# Mutations in a minibinder against a LysR family substrate-binding domain

The target is a LysR family substrate-binding domain-containing protein from Actinomycetes.

Target sequence: MVRAVRRRLPGLDLATEETTIAPLVEGLRKGRYDVAFTRPPLVEGLENRTLVSEPVCAVLPEGHPLAQRAELTLGELAGEHWVLTPRSSWEPWHRAFDESFRAAGFTPDVVRRDASVQSLLGLVAAGVGVTRLARSASNLRRTGVVFVPLTGESVPTEMVWLSGNDSPALHRLLDVVTEMAAATDFTRSG

Starting binder sequence: SSDFDEEEFLERAREAAREGDIEELKELLEELKRETDDPEVIEKIDDAVEALELLGRIFVVVDGRPFKSELLLFIVKYALRAFLAARARKKRSS

Co-folded model of the target and the binder:
Amino acid sequence: MVRAVRRRLPGLDLATEETTIAPLVEGLRKGRYDVAFTRPPLVEGLENRTLVSEPVCAVLPEGHPLAQRAELTLGELAGEHWVLTPRSSWEPWHRAFDESFRAAGFTPDVVRRDASVQSLLGLVAAGVGVTRLARSASNLRRTGVVFVPLTGESVPTEMVWLSGNDSPALHRLLDVVTEMAAATDFTRSG
Amino acid sequence: SSDFDEEEFLERAREAAREGDIEELKELLEELKRETDDPEVIEKIDDAVEALELLGRIFVVVDGRPFKSELLLFIVKYALRAFLAARARKKRSS
Repeated sequence: MVRAVRRRLPGLDLATEETTIAPLVEGLRKGRYDVAFTRPPLVEGLENRTLVSEPVCAVLPEGHPLAQRAELTLGELAGEHWVLTPRSSWEPWHRAFDESFRAAGFTPDVVRRDASVQSLLGLVAAGVGVTRLARSASNLRRTGVVFVPLTGESVPTEMVWLSGNDSPALHRLLDVVTEMAAATDFTRSG
Repeated sequence: SSDFDEEEFLERAREAAREGDIEELKELLEELKRETDDPEVIEKIDDAVEALELLGRIFVVVDGRPFKSELLLFIVKYALRAFLAARARKKRSS
């Protein structure tokens, strides 16, 4: 009985898991996970290798004056109302966002924060404000918004592991997956 | 041989990847390996088998995307593409 149940649930035996960034980082640090595939955690003690990158876009209401642009700089949106995710989602990401806005010459007027990308898109469509998201968020196909690439802005998906993990098996996996990704042009992200 | 059924191979691979059945994926790759004597293709198949073995031994976490099944299928397709390319070259030269 017990062995048959375990075999009928093979996902539990694959040693893979889906989670959000905070438990993911905790699991790497405690040795629960050997490697993560994630947006950069931006914390010390972890090693990384970029697997793929995608553009970051400004997300604007459909009728916005800048919606027809081929690309924008972040500074061109300095005067806008902004909607963003909560800072408590992952503080290191929000520190990086703060730095990006400061480098562009402004502090955003954040009028709403919401945890879900779909809710942010709804707020943008309703004209509450603008936001910035990875291009892949356009796959939610929310009407009433336009995605416009931000010049020179991209976000990677990284392979991430604990510093000092010299396991040959881990590093072989990292090398093989990196080579396969580079050879395939699997960047049909869109 | 000339009877390789690409569609059947891919359907088995998709189902195994969806279920996370690494042993079935490895068996599929060993079947593919028995169908070729091209050293470059064999090397790529062996690399794919090694990657699957490593995924079966280590704890992998993903950030809430269905990335795991896509990664498994990607590894198998990497080897399959090399096999099909070599097979096509042999058919044209004979």

All structures and mutation effects described here are computed predictions, not measurements.

1. The first variant carries E19Y, in helix 1 of the binder, where E19 only grazes target P10 and G11. The predicted binding verdict for E19Y: worsened. The variant has no reliably placed complex, and the faint original contacts do not explain the loss. The starting design remains the incumbent.

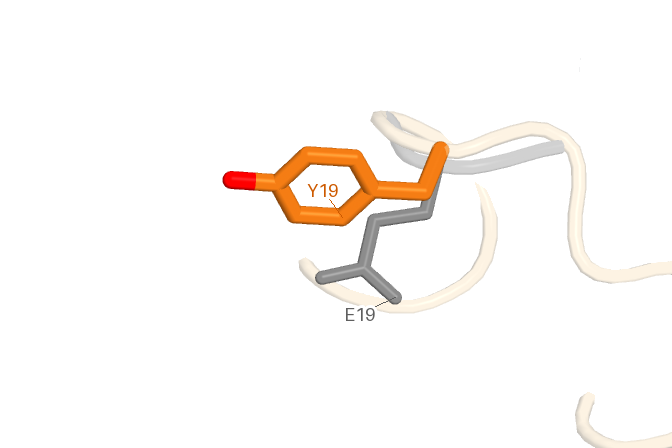
E19Y laid onto the earlier pose, with the old side chain gray and the new one orange; target residues, blue in these close-ups, are too distant to be drawn here. Throughout, dashed lines are the polar contacts of just the one model drawn; the text follows the consensus of the predictions, so the two can differ.

2. Y78G removes a ring in binder helix 4 that rests against target M180 and A183. Introduced into this binder, Y78G is a predicted setback, and the binding mode becomes uncertain. Glycine has no side chain to cover this nonpolar patch and also tends to destabilize helices, so either effect could be responsible. The mutation is dropped.

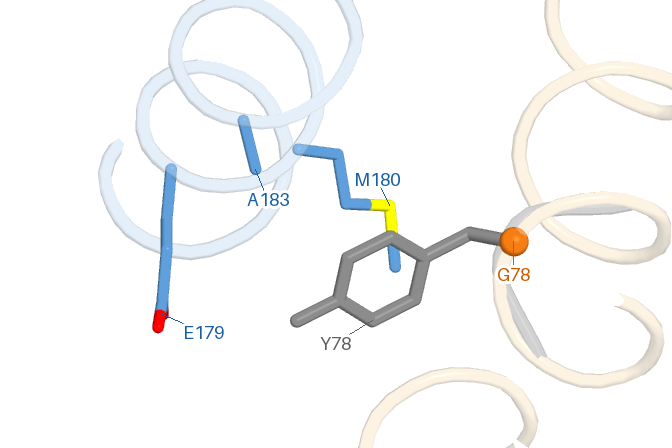
Y78G laid onto the earlier pose, with target E179, M180 and A183.

3. A48M and L54D together alter binder helix 3. A48 lightly touches target M180, while L54 lies against target A169, R172 and L173. The pair yields a binder expected to grip the target less firmly than the incumbent, with no dependable pose. A carboxylate in place of a packed leucine is a plausible cause, but so is crowding by the larger methionine. Neither mutation is isolated, and neither is kept.

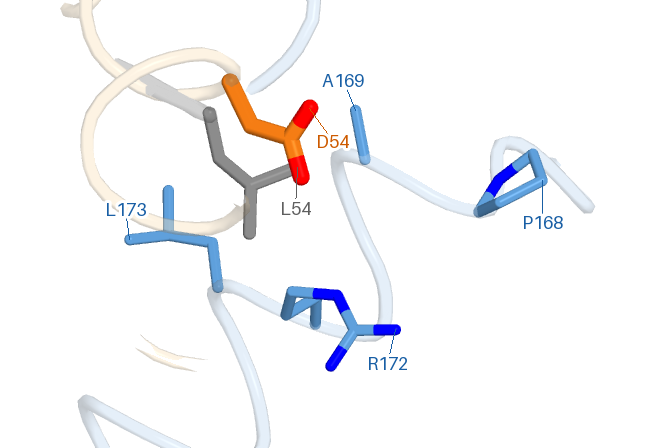
L54D, with target P168, A169, R172 and L173.

4. F59R changes the loop leading into the binder's strand. F59 packs against target Y33, and its backbone hydrogen-bonds to target D34 and V35. The predicted verdict for F59R: greatly improved. R59 preserves those interactions and adds a salt bridge to target D34, a hydrogen bond to the backbone of target G31, and packing against target R32 and D34. Arginine probably suits this site because its long stem can cover Y33 while its charged tip reaches polar partners.

The pose also shifts. Binder D63 and G64 gain hydrogen bonds to target T38 and T19, respectively, and binder R65 no longer sits near the like-charged target R39. These changes may share in the gain. The variant becomes the incumbent.

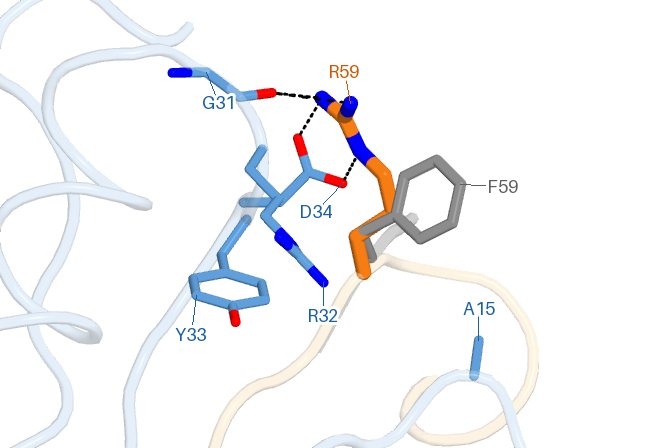
F59R, with target A15, G31, R32, Y33 and D34.

5. K77R exchanges one positive side chain for another in binder helix 4, where K77 has no persistent contact with the target. In this binder, K77R is computed to be neutral for binding. R77 also finds no lasting partner, which fits the result, although binder V62 picks up a contact with target T16. The incumbent is unchanged.

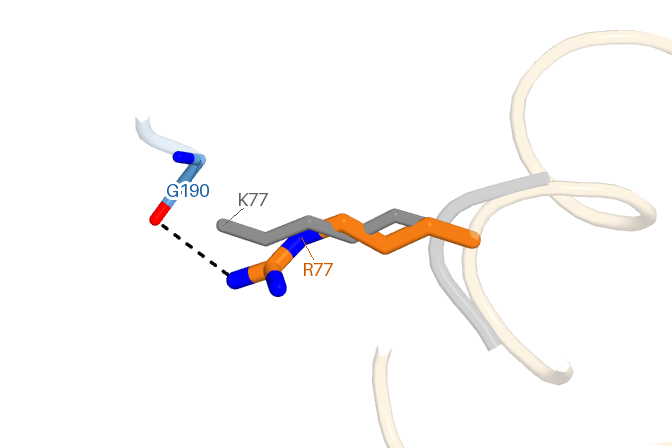
K77R, with target G190.

6. R59L and V60R alter adjacent binder positions. R59 holds the network around target G31 to V35, while V60, in the strand, packs against target T16, V35 and F37 and shares a backbone hydrogen bond with target E17. The resulting binder is predicted to grip far less firmly than the incumbent, and it cannot be placed with confidence. Leucine cannot form the salt bridge to target D34, and arginine at 60 brings bulk and charge to a largely nonpolar site. Either could account for the loss, and both are discarded.

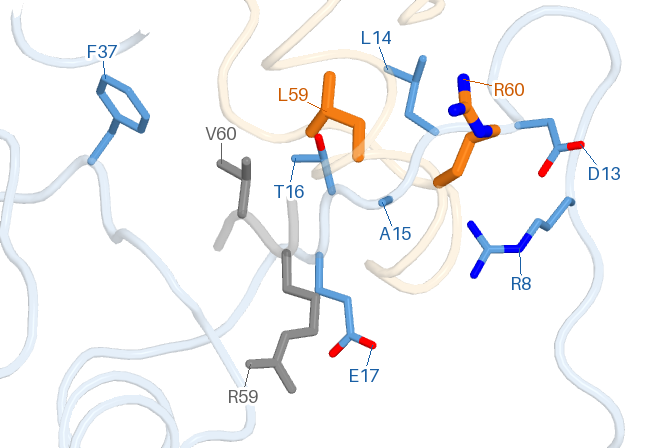
R59L and V60R laid onto the earlier pose, with target R8, D13 to E17, and F37.

7. E50R reverses a charge in binder helix 3, where E50 lies against target R172 and forms a salt bridge with it. The modelled binding verdict: worsened. R50 merely brushes target V176, and binder I58 loses its contact with target L173. The likely cause is the loss of the ion pair, since a second arginine cannot complement R172. E50 is retained.

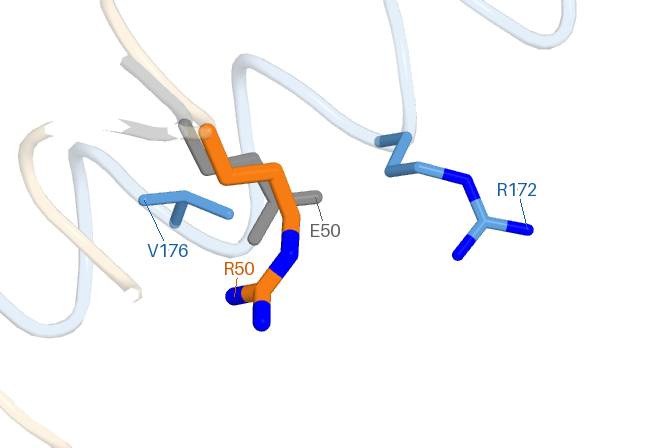
E50R, with target R172 and V176.

8. Y78F removes the hydroxyl from the binder ring that contacts target M180 and A183. The mutation is a neutral change for predicted binding. F78 stays against M180, though it no longer packs on A183. Alongside the glycine result, this suggests that a substantial side chain is useful here and the hydroxyl is dispensable. The incumbent keeps Y78.

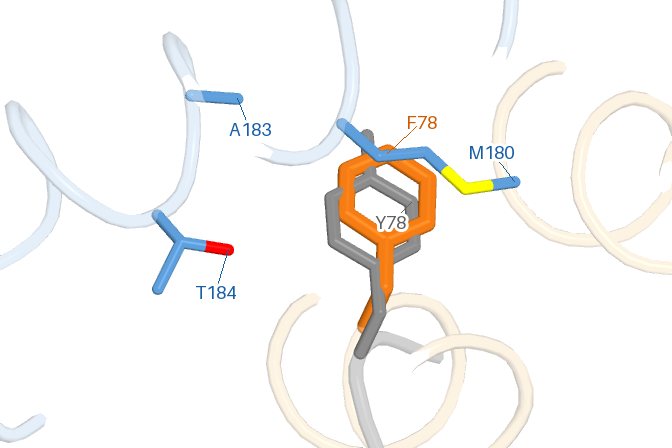
Y78F, with target M180, A183 and T184.

9. E19Q removes the charge from binder E19, which in the incumbent just reaches target L12. It yields a binder expected to hold the target about as firmly as before. Q19 makes no consistent contact. Binder P66 and E70 gain contacts with target L140 and S136, respectively, while binder G64 loses its hydrogen bond to target T19. The charge at 19 appears unnecessary, so its removal is unlikely to explain the earlier tyrosine result, though that variant had a different parent. E19Q is not adopted.

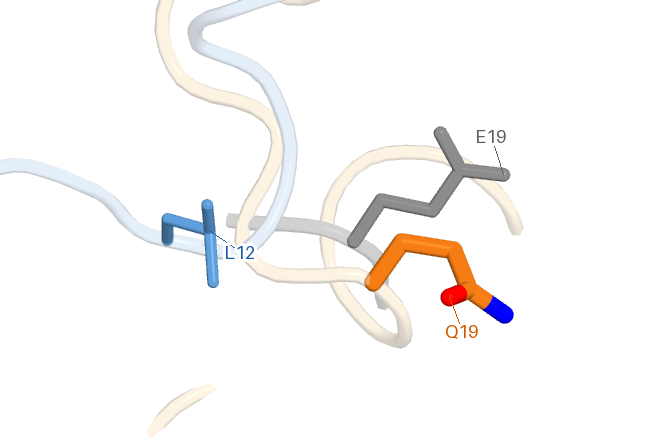
E19Q, with target L12.

10. A51D places a carboxylate in binder helix 3, where A51 sits in light contact with target L173, V176 and M180. The predicted binding verdict: greatly worsened. D51 does form a salt bridge with target R172. Elsewhere, binder R59 stops packing against target R32, and binder D47 is no longer close to the like-charged target E179. The cost of stripping water from a charge beside three nonpolar residues probably outweighs the new ion pair. A51 stays.

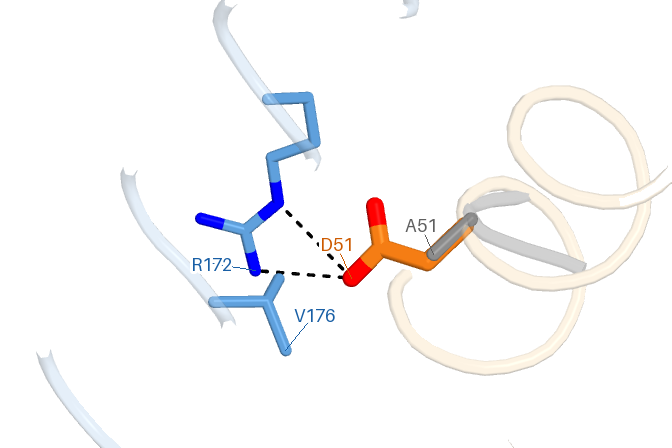
A51D, with the old binder laid onto the new pose, beside target R172 and V176.

11. F67M replaces a ring near the start of binder helix 4 that packs against target F37. Introduced into the incumbent, it is an improvement for computed binding. M67 keeps the F37 contact and also reaches target T38, R39 and T157, suggesting that a flexible chain follows this surface better than a rigid ring. Binder I58 trades target L173 for V35, and the hydrogen bond from binder G64 to target T19 is lost. This variant, with F59R and F67M, becomes the incumbent.

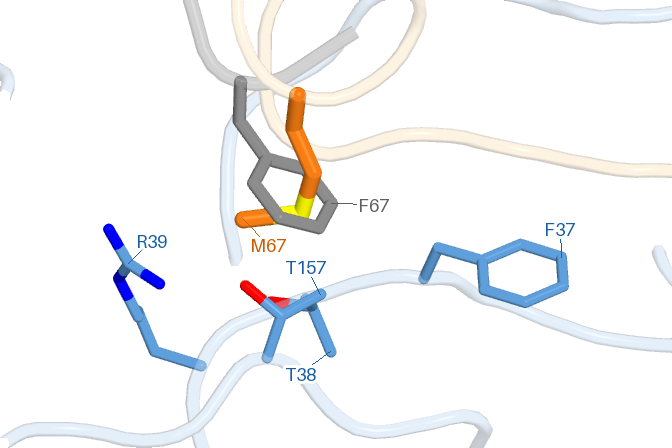
F67M, with target F37, T38, R39 and T157.

12. S69I and K77R are combined in binder helix 4, where neither original residue makes a lasting target contact. They yield a binder predicted to grip more firmly than the incumbent. I69 packs against target N139, while R77 remains without a partner. Binder E11 gains a salt bridge to target R141, although binder R14 also approaches that positive charge. Binder I58 returns from target V35 to L173, and binder L72 stops packing on target L14.

S69I is the likelier contributor, since it adds a contact and K77R alone was neutral in an earlier background. It is never tested alone, however, so the gain belongs to the pair. Both mutations enter the incumbent.

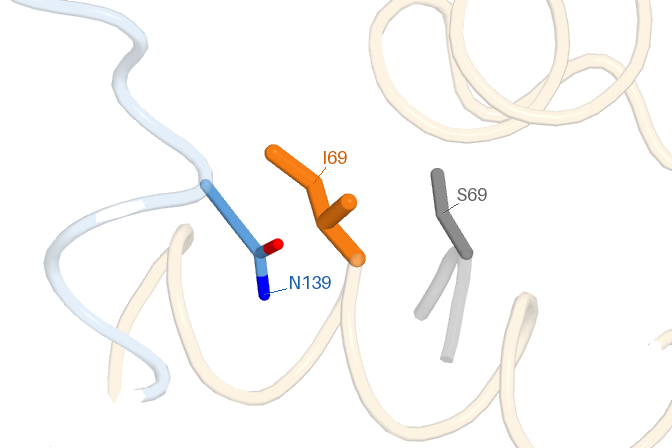
S69I, with target N139.

13. F74M replaces a ring in binder helix 4 that contacts target L51, V52, M180 and A181. The predicted binding verdict: steady. M74 keeps A181 and exchanges the others for target V177, T184 and F186. Binder Y78 gains a contact with target A183, while binder L55 loses one with target F37. One set of largely nonpolar contacts seems to substitute for another. The incumbent keeps F74.

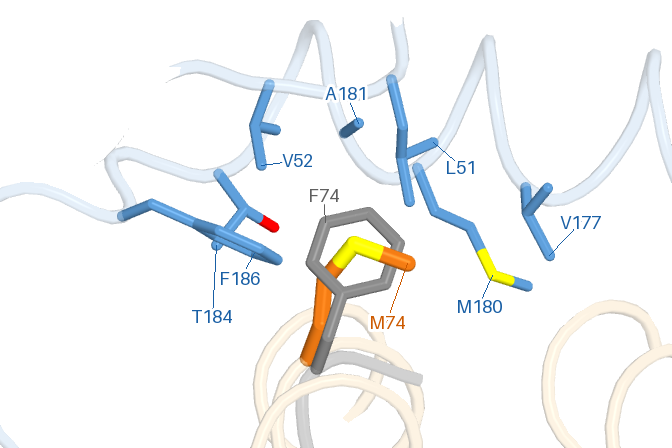
F74M, with target L51, V52, V177, M180, A181, T184 and F186.

14. L72M changes a residue in binder helix 4 that now only skims target L14. The mutation is expected to be neutral for binding. M72 has no stable target contact, consistent with a position that contributes little directly. It is not carried forward.

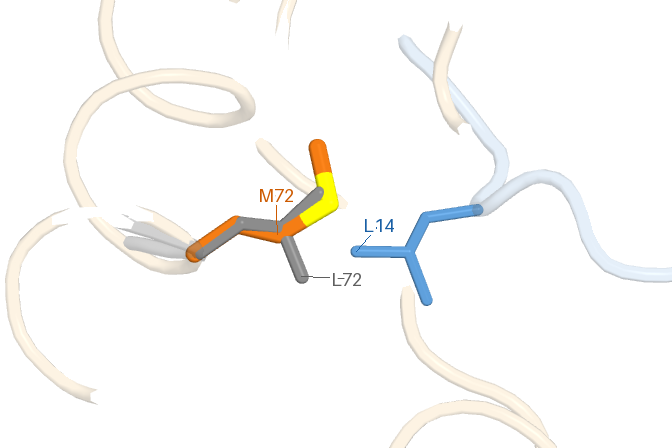
L72M, with target L14.

15. Y78F is tested in the current incumbent, where binder Y78 packs against target M180 alone. The variant is predicted to grip just as firmly. F78 contacts both M180 and A183, while binder R14 moves away from target R141 and binder P66 loses its contact with target S136. The hydroxyl again appears dispensable, and the incumbent stands.

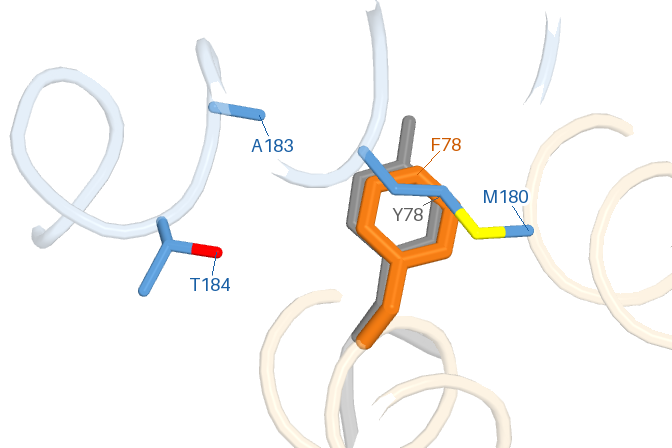
Y78F, with target M180, A183 and T184.

The best design overall is variant 12, carrying F59R, F67M, S69I and K77R. It has a confidently modelled interface and is predicted to bind far better than the starting design.

Final binder sequence: SSDFDEEEFLERAREAAREGDIEELKELLEELKRETDDPEVIEKIDDAVEALELLGRIRVVVDGRPMKIELLLFIVRYALRAFLAARARKKRSS

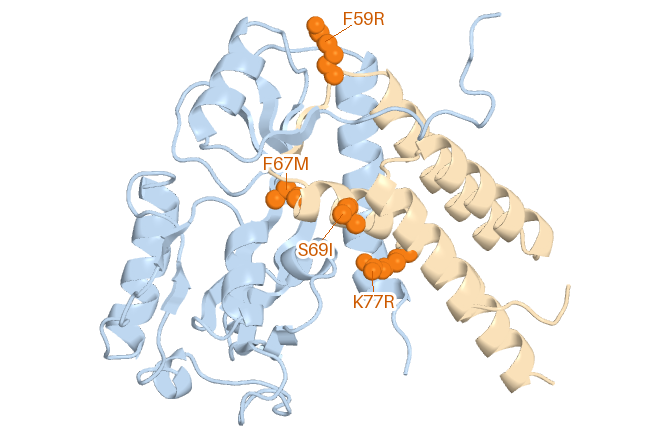
The final complex, with the target pale blue, the binder pale orange and the side chains that differ from the start shown as orange spheres.

The predictions favor a binder whose residues 59 to 64 make backbone hydrogen bonds with target D34, V35 and F37 on one side and target A15 and E17 on the other, with valines at 60 to 62 supplying nonpolar packing. Arginine at binder position 59, which pairs with target D34 while covering Y33, gives the largest predicted gain.

In binder helix 3, the predictions favor an acidic residue at 50 facing target R172 and a small nonpolar one at 51. Binder L54, L55 and I58 cover target L173. In helix 4, they favor a flexible methionine at 67 against target F37 to R39, and probably isoleucine at 69 against target N139. Binder position 74 accepts phenylalanine or methionine, and 78 accepts tyrosine or phenylalanine over target M180.

The predictions disfavor arginine at binder position 50, glycine at 78 and, for unclear reasons, tyrosine at 19. They also argue against charges at nonpolar contacts, directly at 51 and more tentatively at 54 and 60, where the mutations were tested only in pairs. A new salt bridge does not by itself make a better design.